# Editing an antibody Fv against a DUF3805 domain-containing protein

The target was a DUF3805 domain-containing protein from Spirochaetia.

Target sequence: MKRFRGTFFDLEYSDTWEMEIIENVPCFFDPDGIGALQAAAFREPEGTPFNPIEQLGAYLERHGLTLDTDRVAVFDLPSGLQAAACEFMKDDRFWLVNCIVKGDKMLLMLWNSDALPDADTAEAIGRTVMTIRFYD

Starting Fv, numbered sequentially along each chain: VH: QVQLVQSGAEVRKPGASVKVSCKASGDTNGFDTLSWVRQAPGQGLEWMGGIFLIAGSTNYAQAFQGRVTITANESTSTAYMELSSLRSEDTAIYYCARESFPRFAFDYWGAGTLVTVSS VL: DIQMTQSPSTLSASIGDRVTITCRASEGVRSYLAWYQQKPGKAPKLLIYKADILQSGAPSRFSGSGSGTDFTLTISSLQPDDFATYYCQQNGPKSETFGGGTKLEIK

In silico complex, binder last:
Amino acid sequence: MKRFRGTFFDLEYSDTWEMEIIENVPCFFDPDGIGALQAAAFREPEGTPFNPIEQLGAYLERHGLTLDTDRVAVFDLPSGLQAAACEFMKDDRFWLVNCIVKGDKMLLMLWNSDALPDADTAEAIGRTVMTIRFYD
Amino acid sequence: QVQLVQSGAEVRKPGASVKVSCKASGDTNGFDTLSWVRQAPGQGLEWMGGIFLIAGSTNYAQAFQGRVTITANESTSTAYMELSSLRSEDTAIYYCARESFPRFAFDYWGAGTLVTVSS
Amino acid sequence: DIQMTQSPSTLSASIGDRVTITCRASEGVRSYLAWYQQKPGKAPKLLIYKADILQSGAPSRFSGSGSGTDFTLTISSLQPDDFATYYCQQNGPKSETFGGGTKLEIK
Repeated sequence: MKRFRGTFFDLEYSDTWEMEIIENVPCFFDPDGIGALQAAAFREPEGTPFNPIEQLGAYLERHGLTLDTDRVAVFDLPSGLQAAACEFMKDDRFWLVNCIVKGDKMLLMLWNSDALPDADTAEAIGRTVMTIRFYD
Repeated sequence: QVQLVQSGAEVRKPGASVKVSCKASGDTNGFDTLSWVRQAPGQGLEWMGGIFLIAGSTNYAQAFQGRVTITANESTSTAYMELSSLRSEDTAIYYCARESFPRFAFDYWGAGTLVTVSS
Repeated sequence: DIQMTQSPSTLSASIGDRVTITCRASEGVRSYLAWYQQKPGKAPKLLIYKADILQSGAPSRFSGSGSGTDFTLTISSLQPDDFATYYCQQNGPKSETFGGGTKLEIK
């Protein structure tokens, strides 16, 4: 597993994947694969705590979608971070969005691909998300 | 901290086009939206459109449909607004403004670019 | 596009007064509404976002309230520095429309 260190977080990703920074957003991808995983980081130092379901809904609304609350997964990472995730199809593309939060810190992990990822790709995405840690 | 620096004032004749630039520096984020807002003399603020930077997707106000084009160049951190078929009513200060995803509000503004349309 | 109706268009008040400015959306915008202050010759400055969250650095005498279609900006005790024009703005995914503005004159 390779390691990426951001401003307030780190994560691990597959040894066979590559990383590029686009518009100050790290993007992780298998060069032989069908999609990319983006890690967008946000802080709100005014002391407004992030709610992961609320932020997931806000992201979808920005893109003209409505969050189906029956299709949201809520879970904790091994690092103790709270997360919410959803997936959907739009314009013949697959999207998987994980919103990971703690206090005034949020990491939006967005996967986008031409088709549903195969089992190995889905597992690689899941492993990367589960490695996320926040720092002060 | 993000800083937005706009190109200088422009003078055009009716029927021409104008292209204004907005260069960003500082702690930029590709999930931000960069918008253009104009203000005619003595008038209020009018949103023209915006671009979601990471995806390059745009939305335009109905009043500018077919006349405005917003683009961005990642390598130079510069967004552009082009307004075509200019009329005297398009004389205004044109601002770029940057919206952070979690805030849904324009927290950074350029100083404005005066565009004068006169015969 | 959502229409934003702001009132009053001009407001005169004395230093120390409590003032309110209202904004109405033509359809529901939930809490996605911002308030801006603009002084002559300057770009607008963000005061309030998400209807009621005070922007860092904005004076605590400013507050926002409302949701859905009806919103207010309140200045609890008017100061000389508050002479400006105020704008509301809905922050939706397809358009981000402004109200017509309220010019606050201190007298």

All structures and outcomes described here were predicted by a model, and none was measured experimentally.

## VL E96L

The candidate with VL E96L, in CDR-L3, ranked far worse than the starting design. The glutamate had made no consistent contact with the target, yet with leucine the complex could not be modelled confidently. Its negative charge may have mattered because target R62 lay nearby.

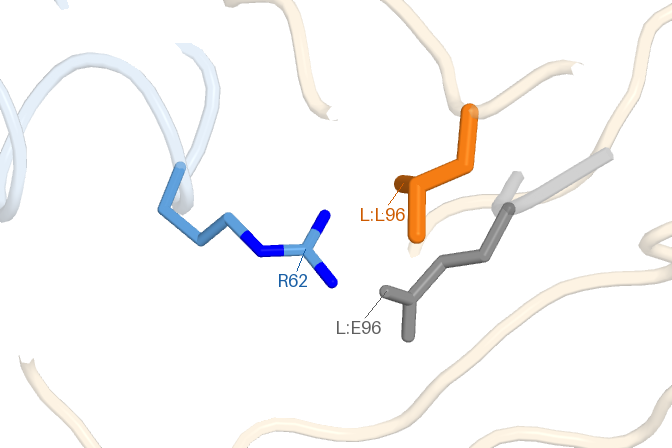
VL E96L is shown near target R62, with the old side chain in gray, the new one in orange and the target in blue. Only one of the repeated predictions is pictured each time, with dashes for its possible hydrogen bonds; the text goes by what most predictions agree on, which may be fewer bonds.

## VL I53L

In CDR-L2, VL I53L was predicted to be harmful. Neither isomer held a lasting contact with the target. Elsewhere, the VL G92 backbone gained a hydrogen bond to target R62, while VH F101 lost its packing against target A58 and VL S56 left target E46. How so small an edit did this was unclear.

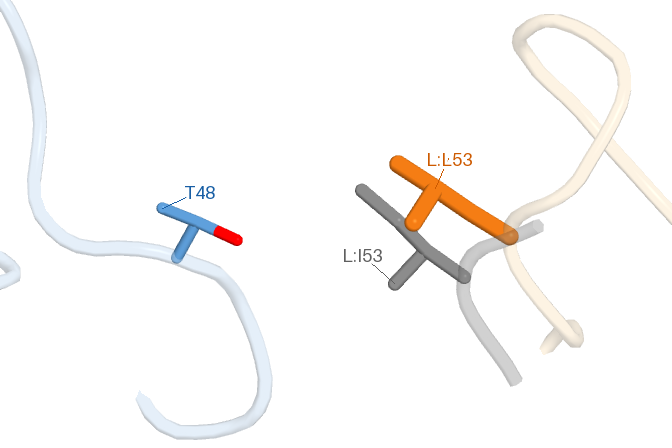
VL I53L is shown with target T48.

## VL Y32A

Predicted affinity was much lower with VL Y32A. This CDR-L1 tyrosine had only grazed target A58 and E61, but cutting it back to a methyl group left no reliable model of the complex. The ring may have supported the surrounding binder loops.

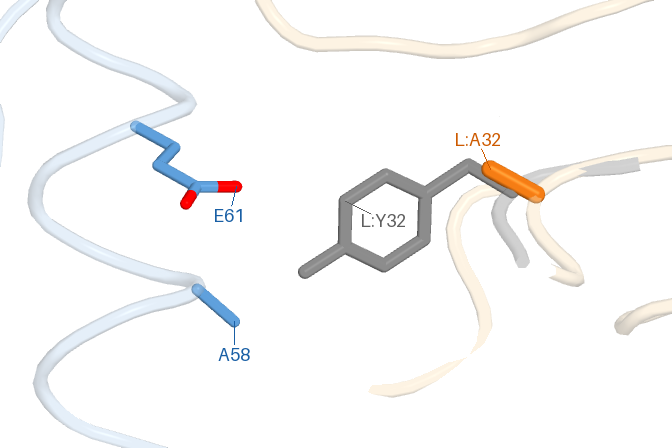
VL Y32A is shown with target A58 and E61.

## VL Y32R

Placing arginine at the same position, VL Y32R, ranked worse than the starting design. It formed a salt bridge with target E61, and other contacts appeared, including VH F52 against target Y59 and R62. However, VH T28, N29 and G30 lost their hydrogen bonds to target N24, A41 and E23, respectively. Together with the alanine result, this suggested that the tyrosine helped set the binding pose in a way that a new charge pair could not replace.

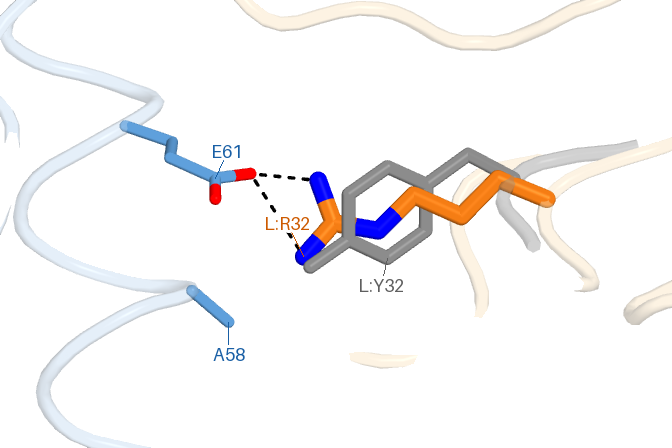
VL Y32R is shown with target A58 and E61.

## VL Y49L

The framework edit VL Y49L was predicted to be very harmful. The tyrosine had made a hydrogen bond to target E44, in an acidic loop. Leucine has neither the hydroxyl nor the ring, and the predicted binding arrangement became uncertain. Either feature could have been the important loss.

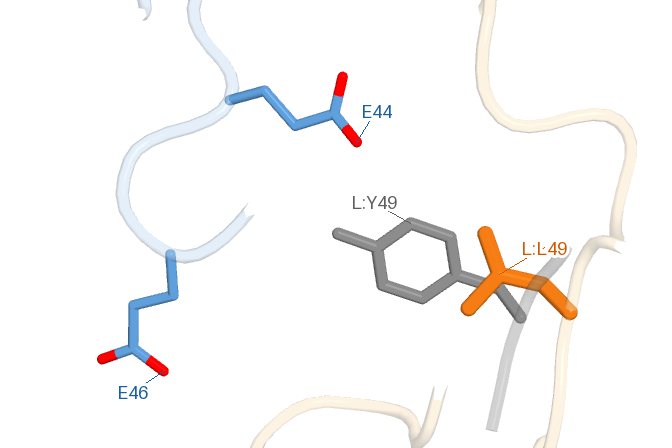
VL Y49L is shown with target E44 and E46.

## VH R103Y

With VH R103Y in CDR-H3, the candidate ranked far worse. The arginine had rested against target E44 and formed salt bridges with E44 and E46. Tyrosine yielded no trustworthy pose, probably because a neutral ring could not complement this acidic loop as a flexible, positive side chain had.

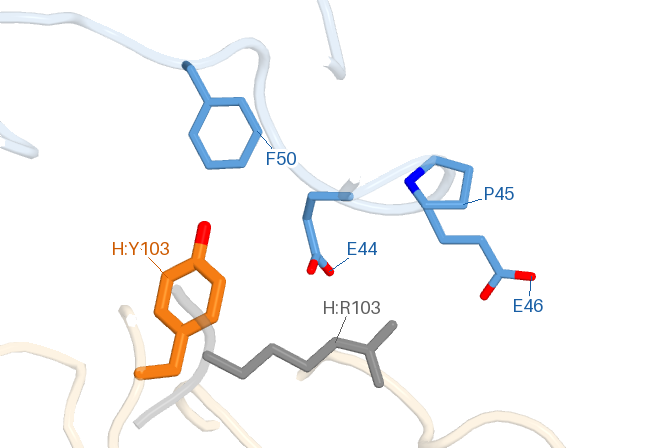
VH R103Y is shown with target E44, P45, E46 and F50.

## VL R30Q

VL R30Q, in CDR-L1, gave a much lower predicted affinity. The arginine had formed a salt bridge with E61 on a target helix. Glutamine can donate hydrogen bonds but is shorter and uncharged, and the model no longer placed the Fv with confidence. Polarity alone was apparently insufficient here.

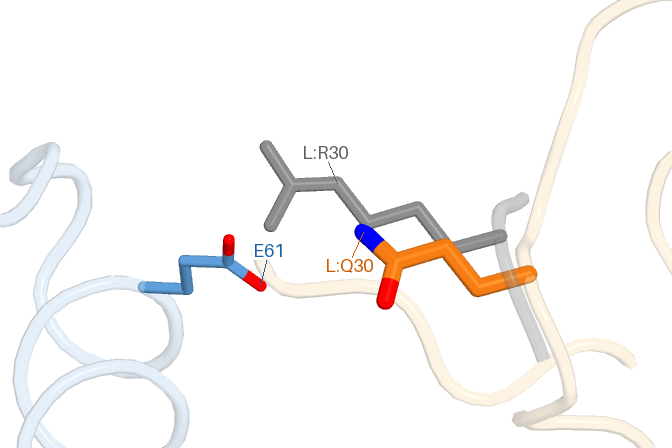
VL R30Q is shown with target E61.

## VH P102I

The CDR-H3 edit VH P102I ranked worse, so the starting Fv remained the best design so far. Isoleucine kept the proline's packing against target F42 and F50 and also reached P45. Next door, VH R103 gained contact with target P45 but lost its salt bridge to E44, and the hydrogen bond from VH N29 to target A41 also disappeared. Proline restricts the backbone, so replacing it may have disturbed the loop's shape.

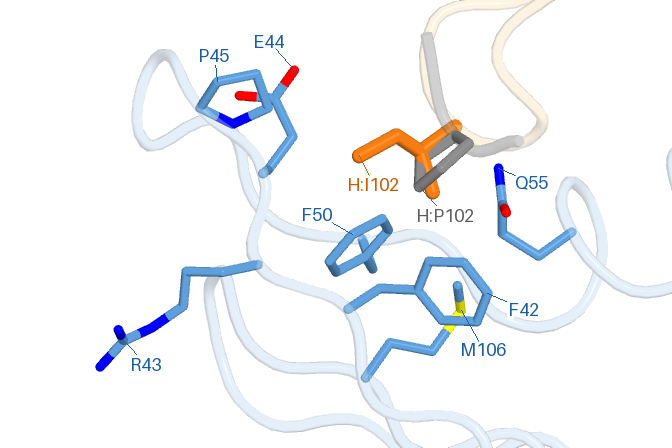
VH P102I is shown with target residues including F42, P45 and F50.

## VL P93K

VL P93K, in CDR-L3, was predicted to be helpful and was carried forward in the best design so far. Proline had simply rested against target E61 and R62. Lysine formed a salt bridge with E61, and its backbone made a hydrogen bond to R62, so both charge and backbone freedom may have contributed.

In CDR-H2, VH F52, I54 and A55 gained packing against target R62, Q38 and W95, respectively. The gain came despite the loss of hydrogen bonds from VH N29 and T33 and of the contact between VH F31 and target V25.

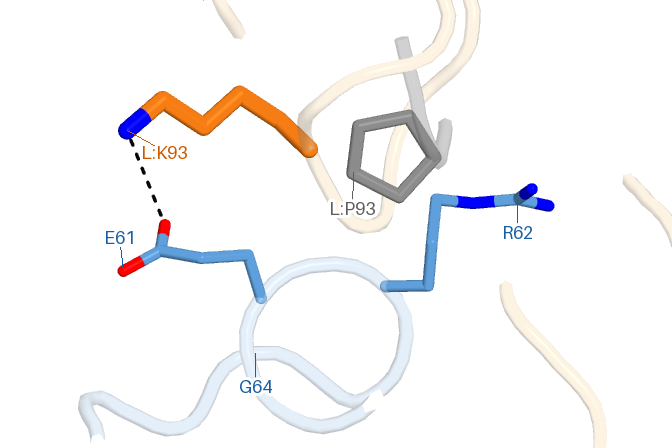
VL P93K is shown with target E61, R62 and G64.

## VH P102L

Added to the design carrying VL P93K, VH P102L ranked far worse. Proline had contacted target F42, E44 and F50, whereas leucine kept only the phenylalanines. Although some contacts appeared elsewhere, VH F101 lost target M106 and VH F31 lost target Y59. As with isoleucine, hydrophobicity did not seem to substitute for proline's compact, constrained shape.

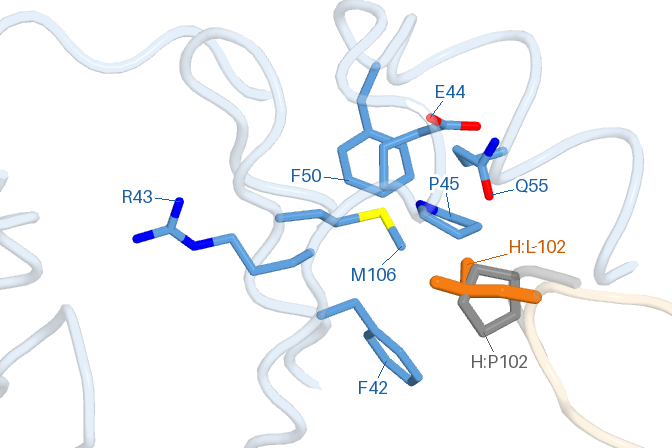
VH P102L is shown with target residues including F42, E44 and F50.

## VH N29F

For VH N29F in CDR-H1, predicted affinity was far below that of the best design so far. The asparagine had only brushed target E23, V25 and F42, while phenylalanine packed against N24, V25, A40 and F42. These contacts did not explain the drop. One possibility was that a second ring fitted poorly on a patch already occupied by VH F31.

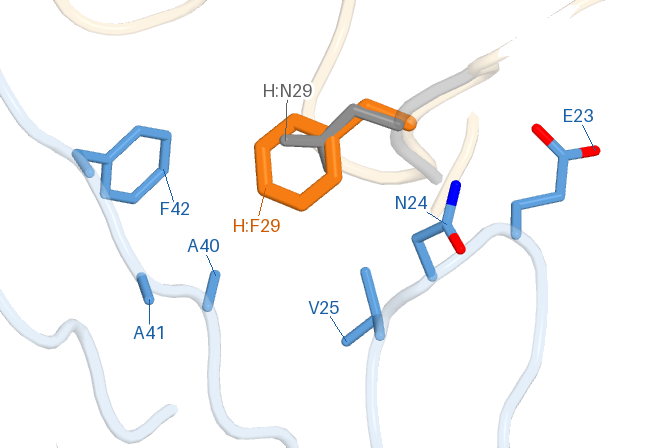
VH N29F is shown with target residues including N24, V25, A40 and F42.

## VH F104Y

The candidate adding VH F104Y in CDR-H3 ranked better, making VL P93K + VH F104Y the best design so far. Tyrosine preserved the ring's packing against target A58 and extended it to R62. Its hydroxyl may have suited this polar part of the helix, although no hydrogen bond from it was identified.

Elsewhere, VH T28 gained a hydrogen bond to target E23, and VH F31 exchanged target Y59 for V25 and Q38. VH R98 lost a salt bridge to target E23, and VH F101 lost contact with target M106.

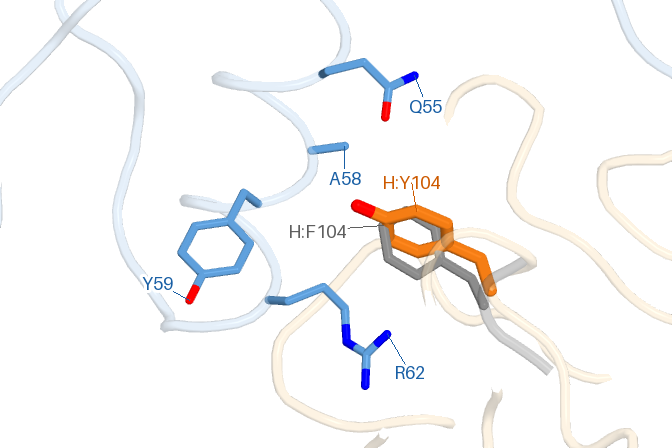
VH F104Y is shown with target Q55, A58, Y59 and R62.

## VL G92Y

In CDR-L3, VL G92Y was predicted to be strongly harmful and was not kept. Glycine had made only glancing contact with target E61 and R62, and tyrosine packed against E61. However, the adjacent VL K93 lost its backbone hydrogen bond to target R62. At target E44, a hydrogen bond from VL Y49 appeared while a salt bridge from VL K50 vanished. Glycine's small size or flexibility may have been needed to position its neighbor.

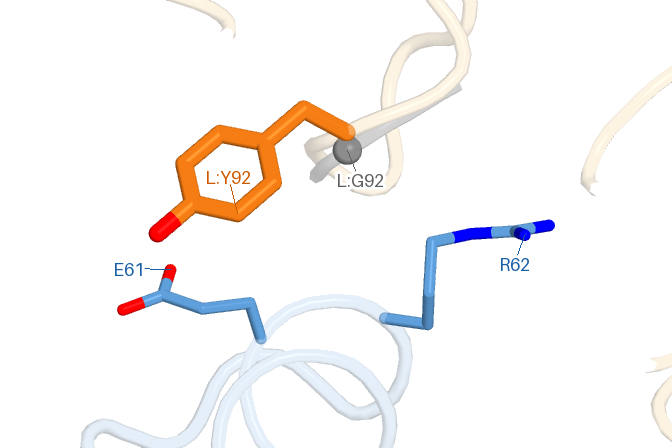
VL G92Y is shown with target E61 and R62.

## VH P102W

Tryptophan in CDR-H3, VH P102W, ranked far worse than the best design so far. Proline had nestled against target F42, F50 and M106, whereas the large indole left the pose unresolved. All three replacements were bulkier and removed proline's backbone constraint, so crowding and altered loop shape were both plausible causes.

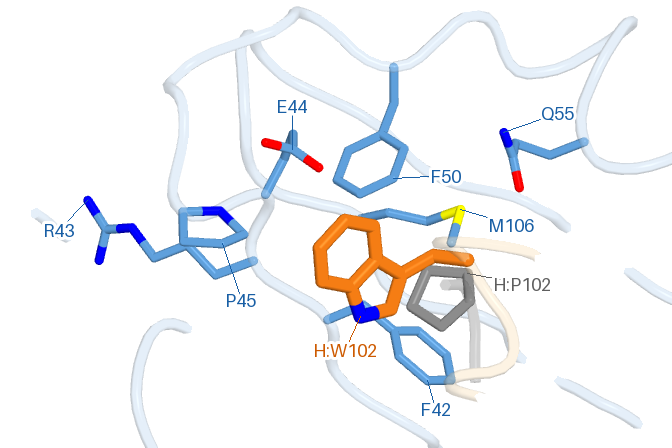
VH P102W is shown with target residues including F42, F50 and M106.

## VH S57T

VH S57T, in CDR-H2, was predicted to be harmless but no improvement, and was not carried forward. Serine and threonine alike only skimmed target H63 and D91, which probably left room for the extra methyl group. Elsewhere, VL R30 gained a salt bridge to target E54, and VH T28 lost its hydrogen bond to target E23.

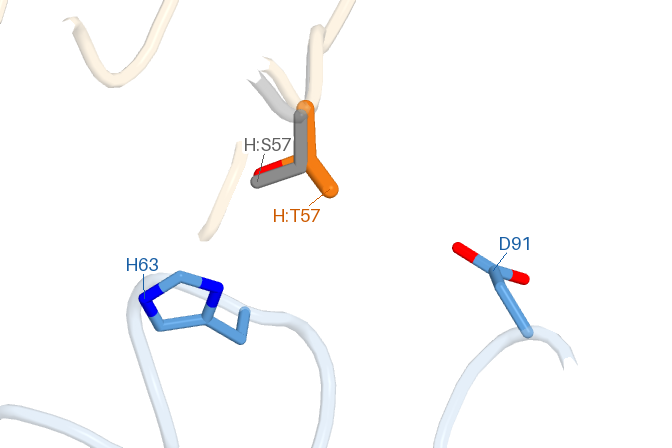
VH S57T is shown with target H63 and D91.

## The design with VL P93K + VH F104Y

The best design overall carried VL P93K + VH F104Y. It ranked far better than the starting design, and its interface was predicted with confidence.

Final Fv: VH: QVQLVQSGAEVRKPGASVKVSCKASGDTNGFDTLSWVRQAPGQGLEWMGGIFLIAGSTNYAQAFQGRVTITANESTSTAYMELSSLRSEDTAIYYCARESFPRYAFDYWGAGTLVTVSS VL: DIQMTQSPSTLSASIGDRVTITCRASEGVRSYLAWYQQKPGKAPKLLIYKADILQSGAPSRFSGSGSGTDFTLTISSLQPDDFATYYCQQNGKKSETFGGGTKLEIK

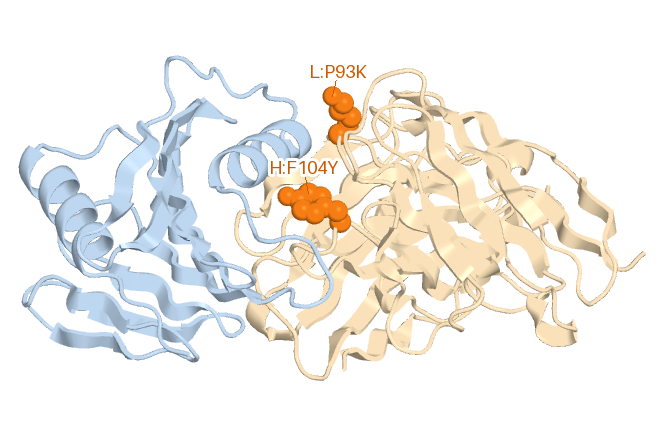
The whole final complex is shown with the target in pale blue, the binder in pale orange and the side chains that differ from the start as orange spheres.

## What this target wants from a binder

The predictions favored charge pairing and aromatic packing along the target helix bearing A58, E61 and R62, where both retained edits acted. In the final model, VL K93 paired with target E61, while VH E99 and VL E96 paired with target R62. That VL E96 salt bridge offered a possible reason why leucine had fared so badly there. Tyrosines at VH 104 and VL 32 packed against target A58, with the latter also making a hydrogen bond to target E54.

The hydrophobic surface around target F42 was matched by VH F31, F101 and P102, which between them also covered target V25, A40, F50, M106, L108 and L110. Beside it, VH T28 and G30 supplied hydrogen bonds to the target's E23–N24 loop.

Near the acidic target residues E44 and E46, the predictions favored positive charge, with VL K50 forming the final salt bridge to E44. They also favored keeping VH R103, VL Y49 and VL R30. Their original polar contacts were absent from the final model, but replacing each in the starting design had been very harmful.

The predictions argued against neutralizing these charged positions, removing the VL tyrosines, or adding bulk at VH N29, VH P102 and VL G92. Extra contacts at an edited residue were not enough to raise predicted affinity, and several such gains came with losses elsewhere in the interface.